The binder covers a mostly helical surface on actin-related protein 2/3 complex subunit 5 from Triparma, where nonpolar side chains mix with lysines and a loop runs along one edge. An 84-residue minibinder lays its second and third helices against this surface. All structures and binding effects here are computed predictions, and none has been measured.

Target sequence: MSSEEEISAAVNARKGKVAGMLSGDKTSALRVALTDPPVTSKNPDTKAINCNTVGDVITAVGESDIDSVIEKLEMAECDILMKYIYKLLGDTSHSDKSGVMLKWHAKLLKKTGMGSIVRSMTDRKTV

Starting binder, the first running best: SDSDIRKIIEEEFRPFQGELRETLKERDSDSMNDIFRALLVVYRLANGDEEYRPLFFKFLKNFKEALRELDEEDDDDDKDDSSQ

A model of the two together, with the target as the first chain:
Amino acid sequence: MSSEEEISAAVNARKGKVAGMLSGDKTSALRVALTDPPVTSKNPDTKAINCNTVGDVITAVGESDIDSVIEKLEMAECDILMKYIYKLLGDTSHSDKSGVMLKWHAKLLKKTGMGSIVRSMTDRKTV
Amino acid sequence: SDSDIRKIIEEEFRPFQGELRETLKERDSDSMNDIFRALLVVYRLANGDEEYRPLFFKFLKNFKEALRELDEEDDDDDKDDSSQ
Repeated sequence: MSSEEEISAAVNARKGKVAGMLSGDKTSALRVALTDPPVTSKNPDTKAINCNTVGDVITAVGESDIDSVIEKLEMAECDILMKYIYKLLGDTSHSDKSGVMLKWHAKLLKKTGMGSIVRSMTDRKTV
Repeated sequence: SDSDIRKIIEEEFRPFQGELRETLKERDSDSMNDIFRALLVVYRLANGDEEYRPLFFKFLKNFKEALRELDEEDDDDDKDDSSQ
């Protein structure tokens, strides 16, 4: 379907754009990675590309910079990021990065409160 | 004791795992699948590395509270204990 093809094209373009931004402003890279998540895609591979793109950014952020990056995110972006953190934590191929993901989870939860967890549990749109 | 803590971890995780499966059947939420898988990872880390055990219990507590809010309408029951 052209809709699925359009989503895949957008996800791959975003991956390339984010990769070019990683040597610079990582906050902007994260915000791009969180843009237009492929929630309507029926292709798990397409969803995984964007999840890995988010994972690449958050593992590239130095620990001392995590708080300042989170501070600049809007609440809607925080909710999307929370969903990706859970998905990345659940991916056993990234188990060596679980410590980084848990740090992000704790710091993000400090900003968002429990509401982000509740919204993540009730939202039918999956990243 | 270390073996007591491992037993507590399993006893806390297993009922919550069942509760999540029931919630997934009723709400058809793929986000809950991601949360469940994340809990499995943290569970395994807490069993193998004691440094992750406090984090596991914090995760579990937060998710239990969130799940309780999904059952919702505990208007007056969540009022205050006021005990210190």

Does S to N at position 31, in the binder's second helix, strengthen or weaken the complex?

Prediction: It strengthens it. S31 hydrogen-bonds to the backbone of target S120, and N31 adds bonds to the backbones of D123 and K125, although binder D34 loses its packing on target Y86 and K87. The longer side chain plausibly reaches the target's loop better. This mutant becomes the running best.

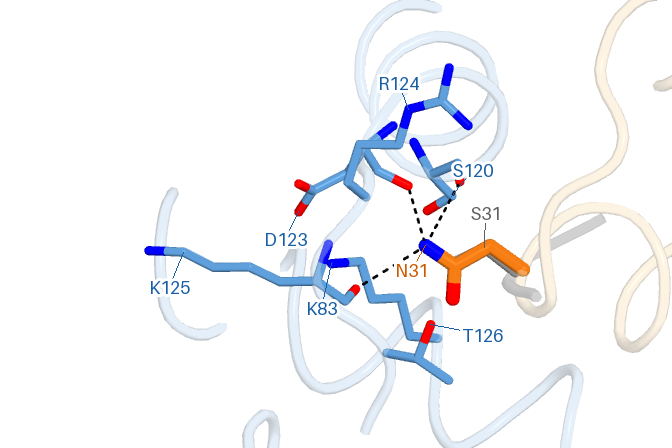
S to N at position 31 near target S120, D123 and K125, with the old side chain gray, the new one orange and target residues blue. Dashes in these pictures mark polar contacts in a single prediction; the text follows the consensus of the predictions, so the two can differ.

Is a mutant with Y to D at position 52 and F to L at position 59 a stronger binder than the running best?

Prediction: No, much weaker. In the third helix, Y52 rests on target S98 and L102, and F59 on Y86, L89, L102 and H105. The mutant has no reliable placement. Losing two rings and putting a charge near a leucine could be costly, but the effects cannot be separated. Neither replacement is kept.

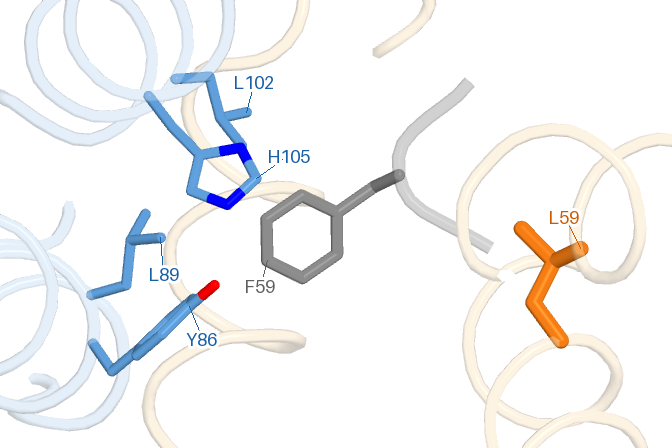
F to L at position 59, overlaid on the earlier pose, with target Y86, L89, L102 and H105.

Might V to S at position 42, in the second helix, make this a weaker binder?

Prediction: Not weaker; much stronger, in fact. V42 only grazes target L89 and L102, whereas S42 packs against L102. Binder V41 gains target L89 and binder L45 gains S98 and L102, while contacts with target G90, M121 and T126 are lost. The smaller side chain may let the helix settle closer. The running best now carries N31 and S42.

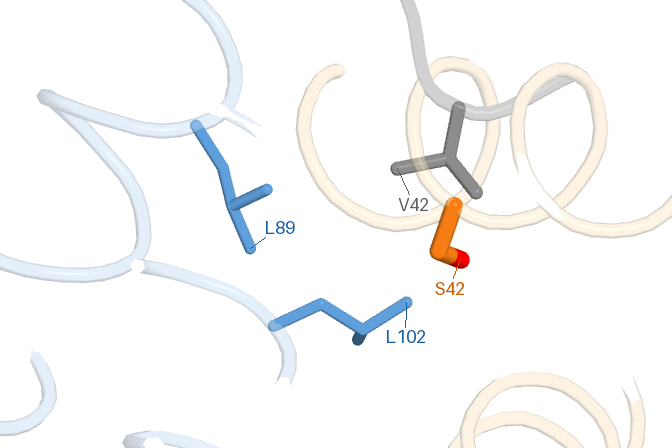
V to S at position 42, with target L89 and L102.

True or false: compared with the running best, L to D at position 45 changes binding very little.

Prediction: False; binding deteriorates sharply. L45, in the second helix, lies against target S98 and L102, and with aspartate the complex cannot be modelled with confidence. A carboxylate probably pays heavily for shedding water beside a leucine. L45 stays.

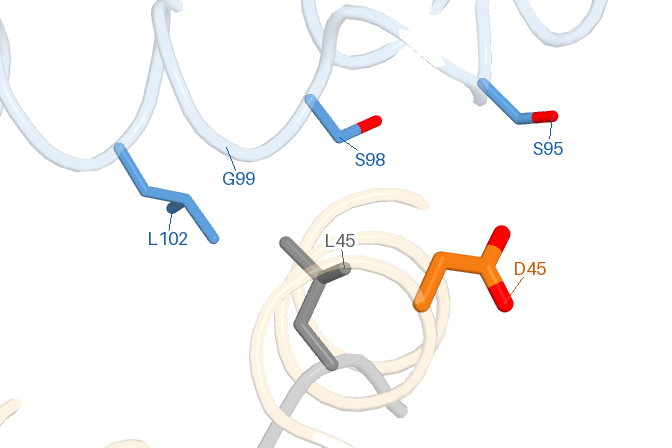
L to D at position 45, with target S98, G99 and L102.

What's the binding verdict on A to I at position 38 together with F to L at position 59?

Prediction: Unfavorable, with much weaker binding. A38, in the second helix, sits against target Y86 and L89, while F59 touches Y86 and H105. No dependable pose emerges for the mutant. A branched isoleucine may crowd the space that alanine fills, though this pair does not isolate it. Both replacements are dropped.

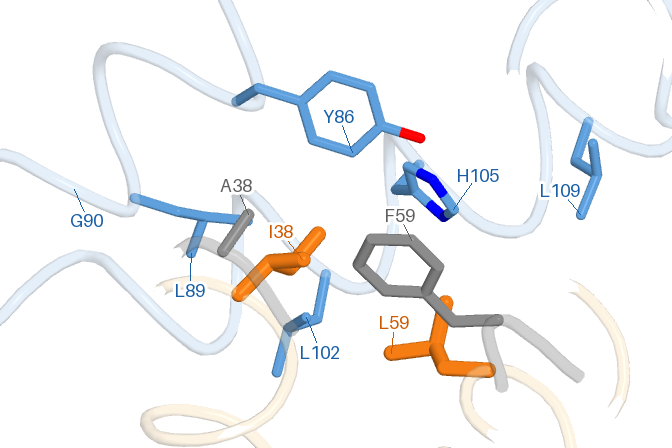
A to I at position 38 and F to L at position 59, with target Y86, L89 and H105.

Would A to S at position 38 be a step backward for this binder?

Prediction: No, more like standing still. Serine keeps alanine's contacts with target Y86 and L89 and adds a hydrogen bond to the Y86 backbone, while binder D34 regains Y86. A small polar side chain seems to fit, its new bond perhaps only repaying the loss of water. The running best keeps A38.

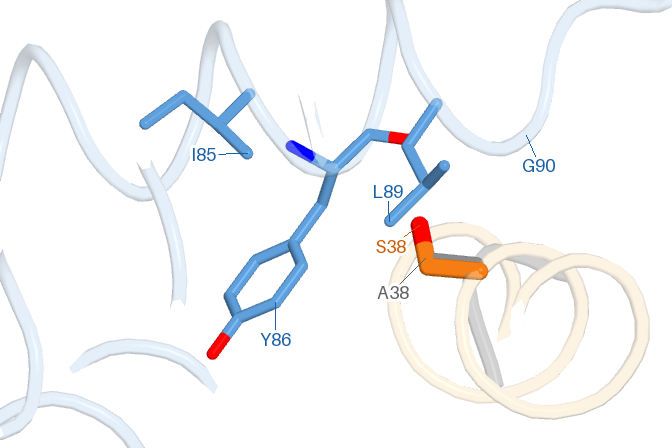
A to S at position 38, with target Y86 and L89.

Does N to Q at position 31 strengthen or weaken the complex?

Prediction: It does neither. Q31 gives up the backbone bonds to target S120, D123 and K125 and leans on T126, while binder I35 gains S120 and M121. The new packing may offset the lost bonds, so asparagine's bonding pattern is apparently only one way to engage this edge. N31 remains.

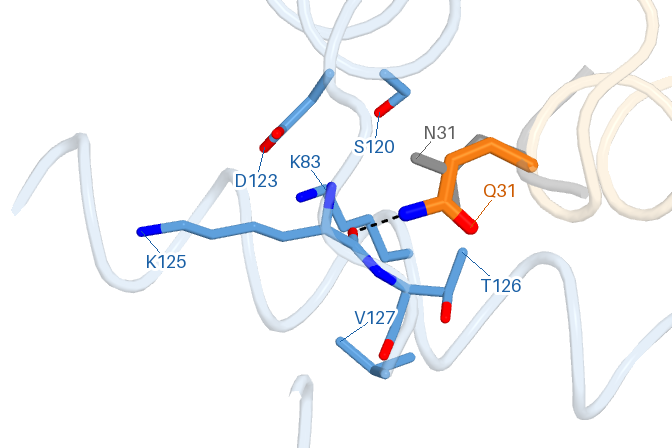
N to Q at position 31, with target S120, D123, K125 and T126.

Is the mutant with F to E at position 63 a stronger binder than the running best?

Prediction: No, far weaker. F63, in the third helix, packs against target M121, and the glutamate mutant finds no convincing position on the target. A charged group is probably a poor substitute for a ring beside methionine. The replacement is discarded.

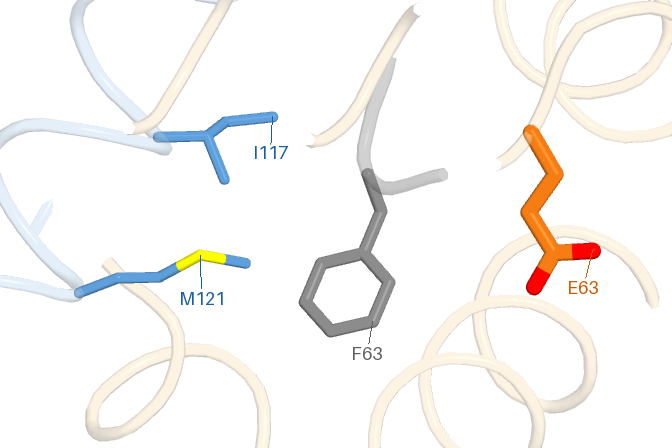
F to E at position 63, overlaid on the earlier pose, with target I117 and M121.

Could you say whether D to P at position 34, combined with F to L at position 63, makes this a weaker binder?

Prediction: Yes, a much weaker one. D34 only brushes target Y86 and K87; P34 packs on Y86, and L63 still reaches M121. Binder I35 and E65 gain target M121 and M114 respectively, but binder L55 and K58 lose A106, including a backbone hydrogen bond from K58, which also leaves L109. Proline may distort the second helix, or leucine may underfill the ring's space. The pair is set aside with the cause unresolved.

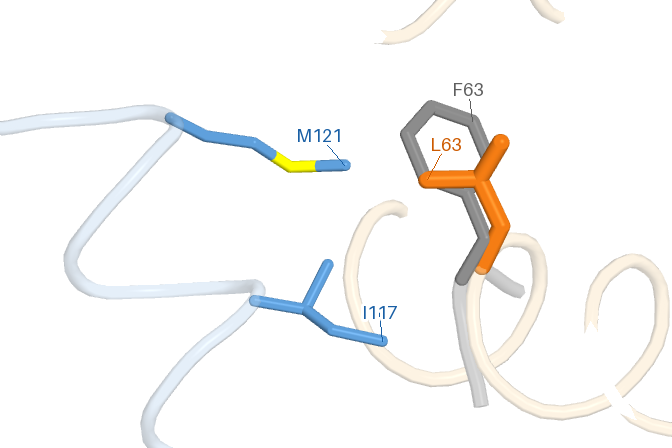
F to L at position 63, with target I117 and M121.

True or false: compared with the running best, F to W at position 63 changes binding very little.

Prediction: False; binding falls steeply. Where phenylalanine meets target M121, tryptophan yields no trustworthy complex. Since this larger ring and the charged glutamate both fare poorly, the site appears to select for shape as well as nonpolar character. F63 stays.

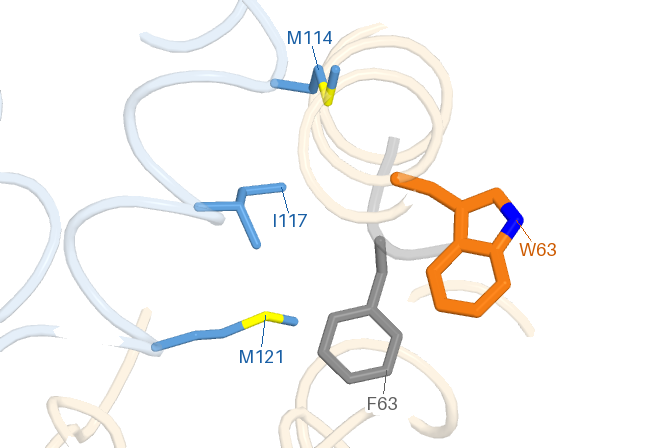
F to W at position 63, overlaid on the earlier pose, with target M114, I117 and M121.

What's the binding verdict on L to T at position 70?

Prediction: Unfavorable, and by a wide margin. L70, farther along the third helix, also touches target M121, and the threonine mutant cannot be placed reliably. Shorter, more polar and less suited to a helix, threonine probably covers the methionine poorly. L70 is retained.

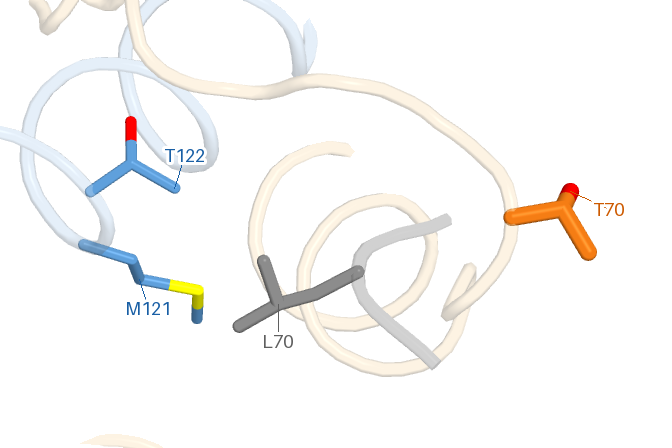
L to T at position 70, overlaid on the earlier pose, with target M121 and T122.

Would F to L at position 59, together with N to S at position 62, be a step backward?

Prediction: No, a step forward. Both sit in the third helix. L59 keeps target H105 but leaves Y86, and S62 keeps L109 but leaves M114. Binder D30 gains target T126 and binder D34 gains Y86 and K87, while binder L45 loses L102 and binder L55 and K58 lose A106. Smaller side chains may let the binder reseat, though neither earns the credit alone. The result also suggests that the earlier losses involving L59 owe much to the accompanying replacements. Both join the running best.

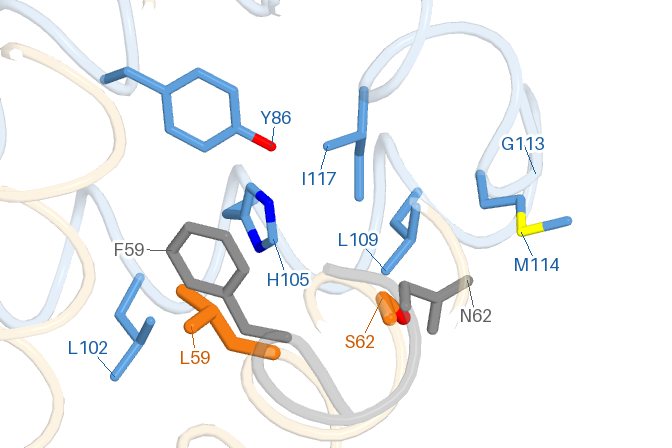
F to L at position 59 and N to S at position 62, with target Y86, H105, L109 and M114.

Does D to T at position 34 strengthen or weaken the complex?

Prediction: It weakens it greatly. T34 touches target Y86 and K87 just as aspartate does, but binder N31 loses its bond to S120 and binder S62 leaves L109. The local contacts do not explain the drop. Negative charge near K87, or a well-formed helix, may matter, and either would also fit the proline mutant. D34 stays.

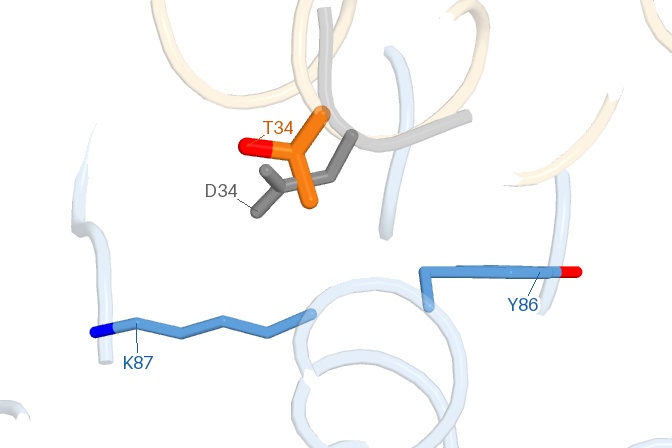
D to T at position 34, with target Y86 and K87.

Is the mutant with A to K at position 38 a stronger binder than the running best?

Prediction: No, considerably weaker. Alanine nestles against target Y86 and L89, whereas lysine leaves the binder without a credible pose. Taken with the tolerated serine and the unfavorable isoleucine pair, this suggests a tight space, and lysine's charge may add to the cost. A38 remains.

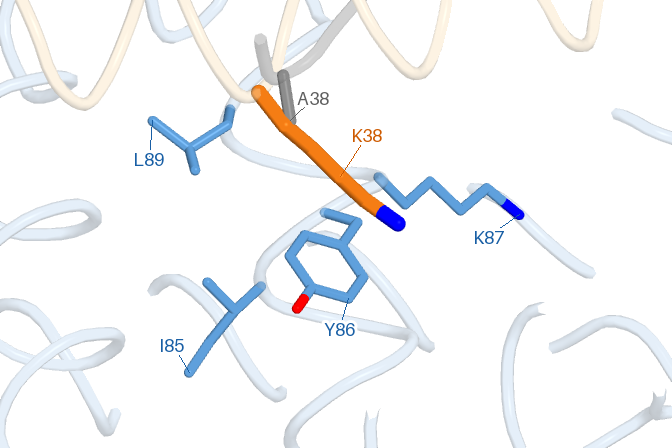
A to K at position 38, overlaid on the earlier pose, with target Y86, K87 and L89.

Might D to E at position 30, at the start of the second helix, make this a weaker binder?

Prediction: Not weaker, just equivalent. Both residues touch target T126, and glutamate adds a hydrogen bond to it. At the rim of the interface, water probably competes well for such a bond. The running best keeps D30.

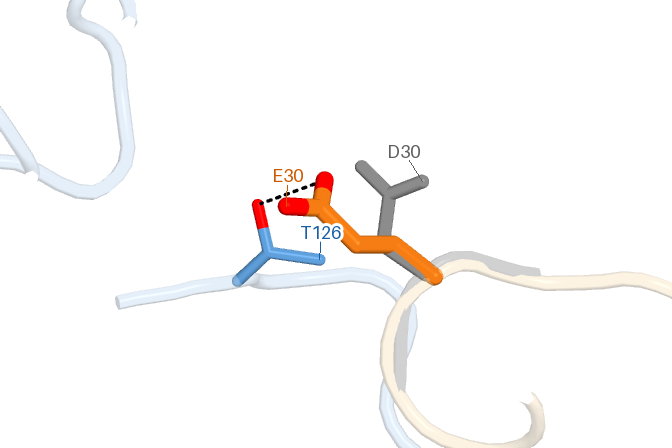
D to E at position 30, with target T126.

True or false: compared with the running best, D to P at position 28 changes binding very little.

Prediction: True. In this loop ahead of the second helix, neither residue makes lasting contact with the target, although binder L45 regains target L102. The loop seems to accept proline's rigidity without benefiting from it. The replacement is not carried forward.

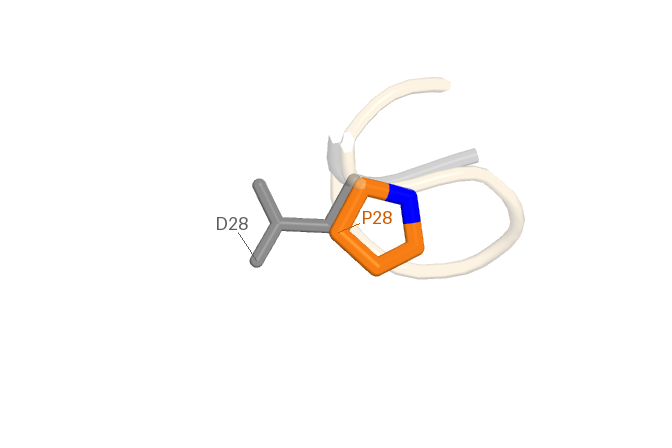
D to P at position 28, with no target residue close enough to be drawn.

What's the binding verdict on L to M at position 55, in the third helix?

Prediction: Unfavorable, with far weaker binding. Methionine keeps leucine's contacts with target L102 and K103, but binder E51 loses its salt bridge to K103, binder S42 leaves L102 and binder S62 leaves L109. The longer, more flexible chain may disturb how its neighbors sit. L55 stays.

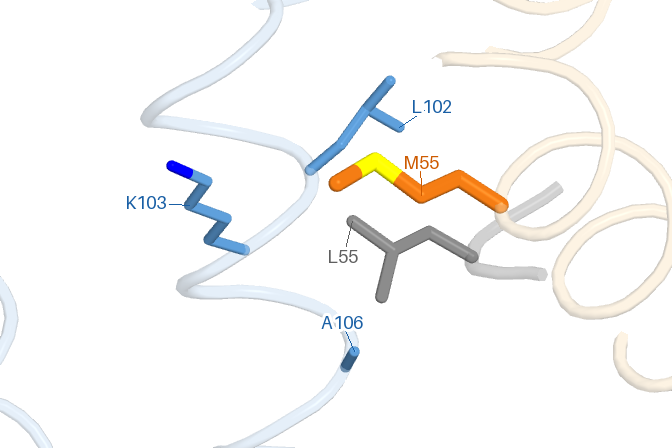
L to M at position 55, with target L102, K103 and A106.

The overall best design carries S to N at position 31, V to S at position 42, F to L at position 59 and N to S at position 62. Its interface is modelled with confidence, and it is predicted to bind far better than the start.

Final sequence: SDSDIRKIIEEEFRPFQGELRETLKERDSDNMNDIFRALLVSYRLANGDEEYRPLFFKLLKSFKEALRELDEEDDDDDKDDSSQ

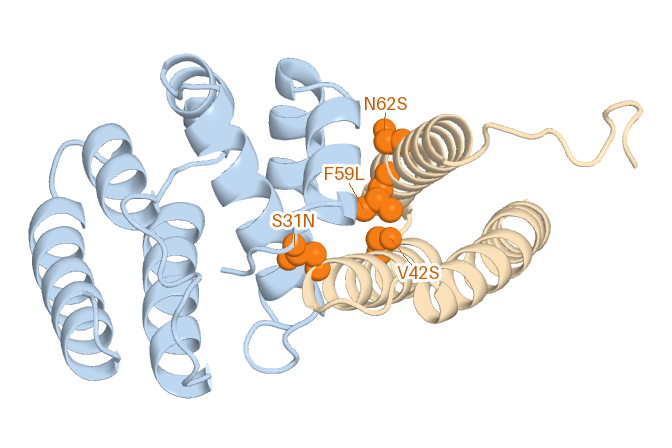
The whole final complex, with the target pale blue, the binder pale orange and side chains that differ from the start as orange spheres.

For this target, the predictions favor closely fitted nonpolar side chains in two regions. Binder F63 and L70 serve the patch around target I117 and M121, with F63 also reaching Y86. Binder L45 and L55 serve the stretch from target S98 to K103, alongside Y52, which is tested only in a pair, and the E51 salt bridge to K103.

Elsewhere the predictions favor small residues: alanine or serine at binder position 38 against target Y86 and L89, serine at 42 against L102, and the combination of L59 and S62 against H105 and L109. Toward the edge, they favor aspartate at binder position 34 near target K87, and asparagine or glutamine at 31 beside the target's loop. Binder positions 28 and 30 accept the replacements tried.

The predictions argue against negative charge at binder positions 45 and 63, bulk at 38, tryptophan at 63, threonine at 34 or 70, and methionine at 55. An extra hydrogen bond alone need not improve predicted binding, and a replacement that keeps its own contacts can still unsettle the rest of the interface.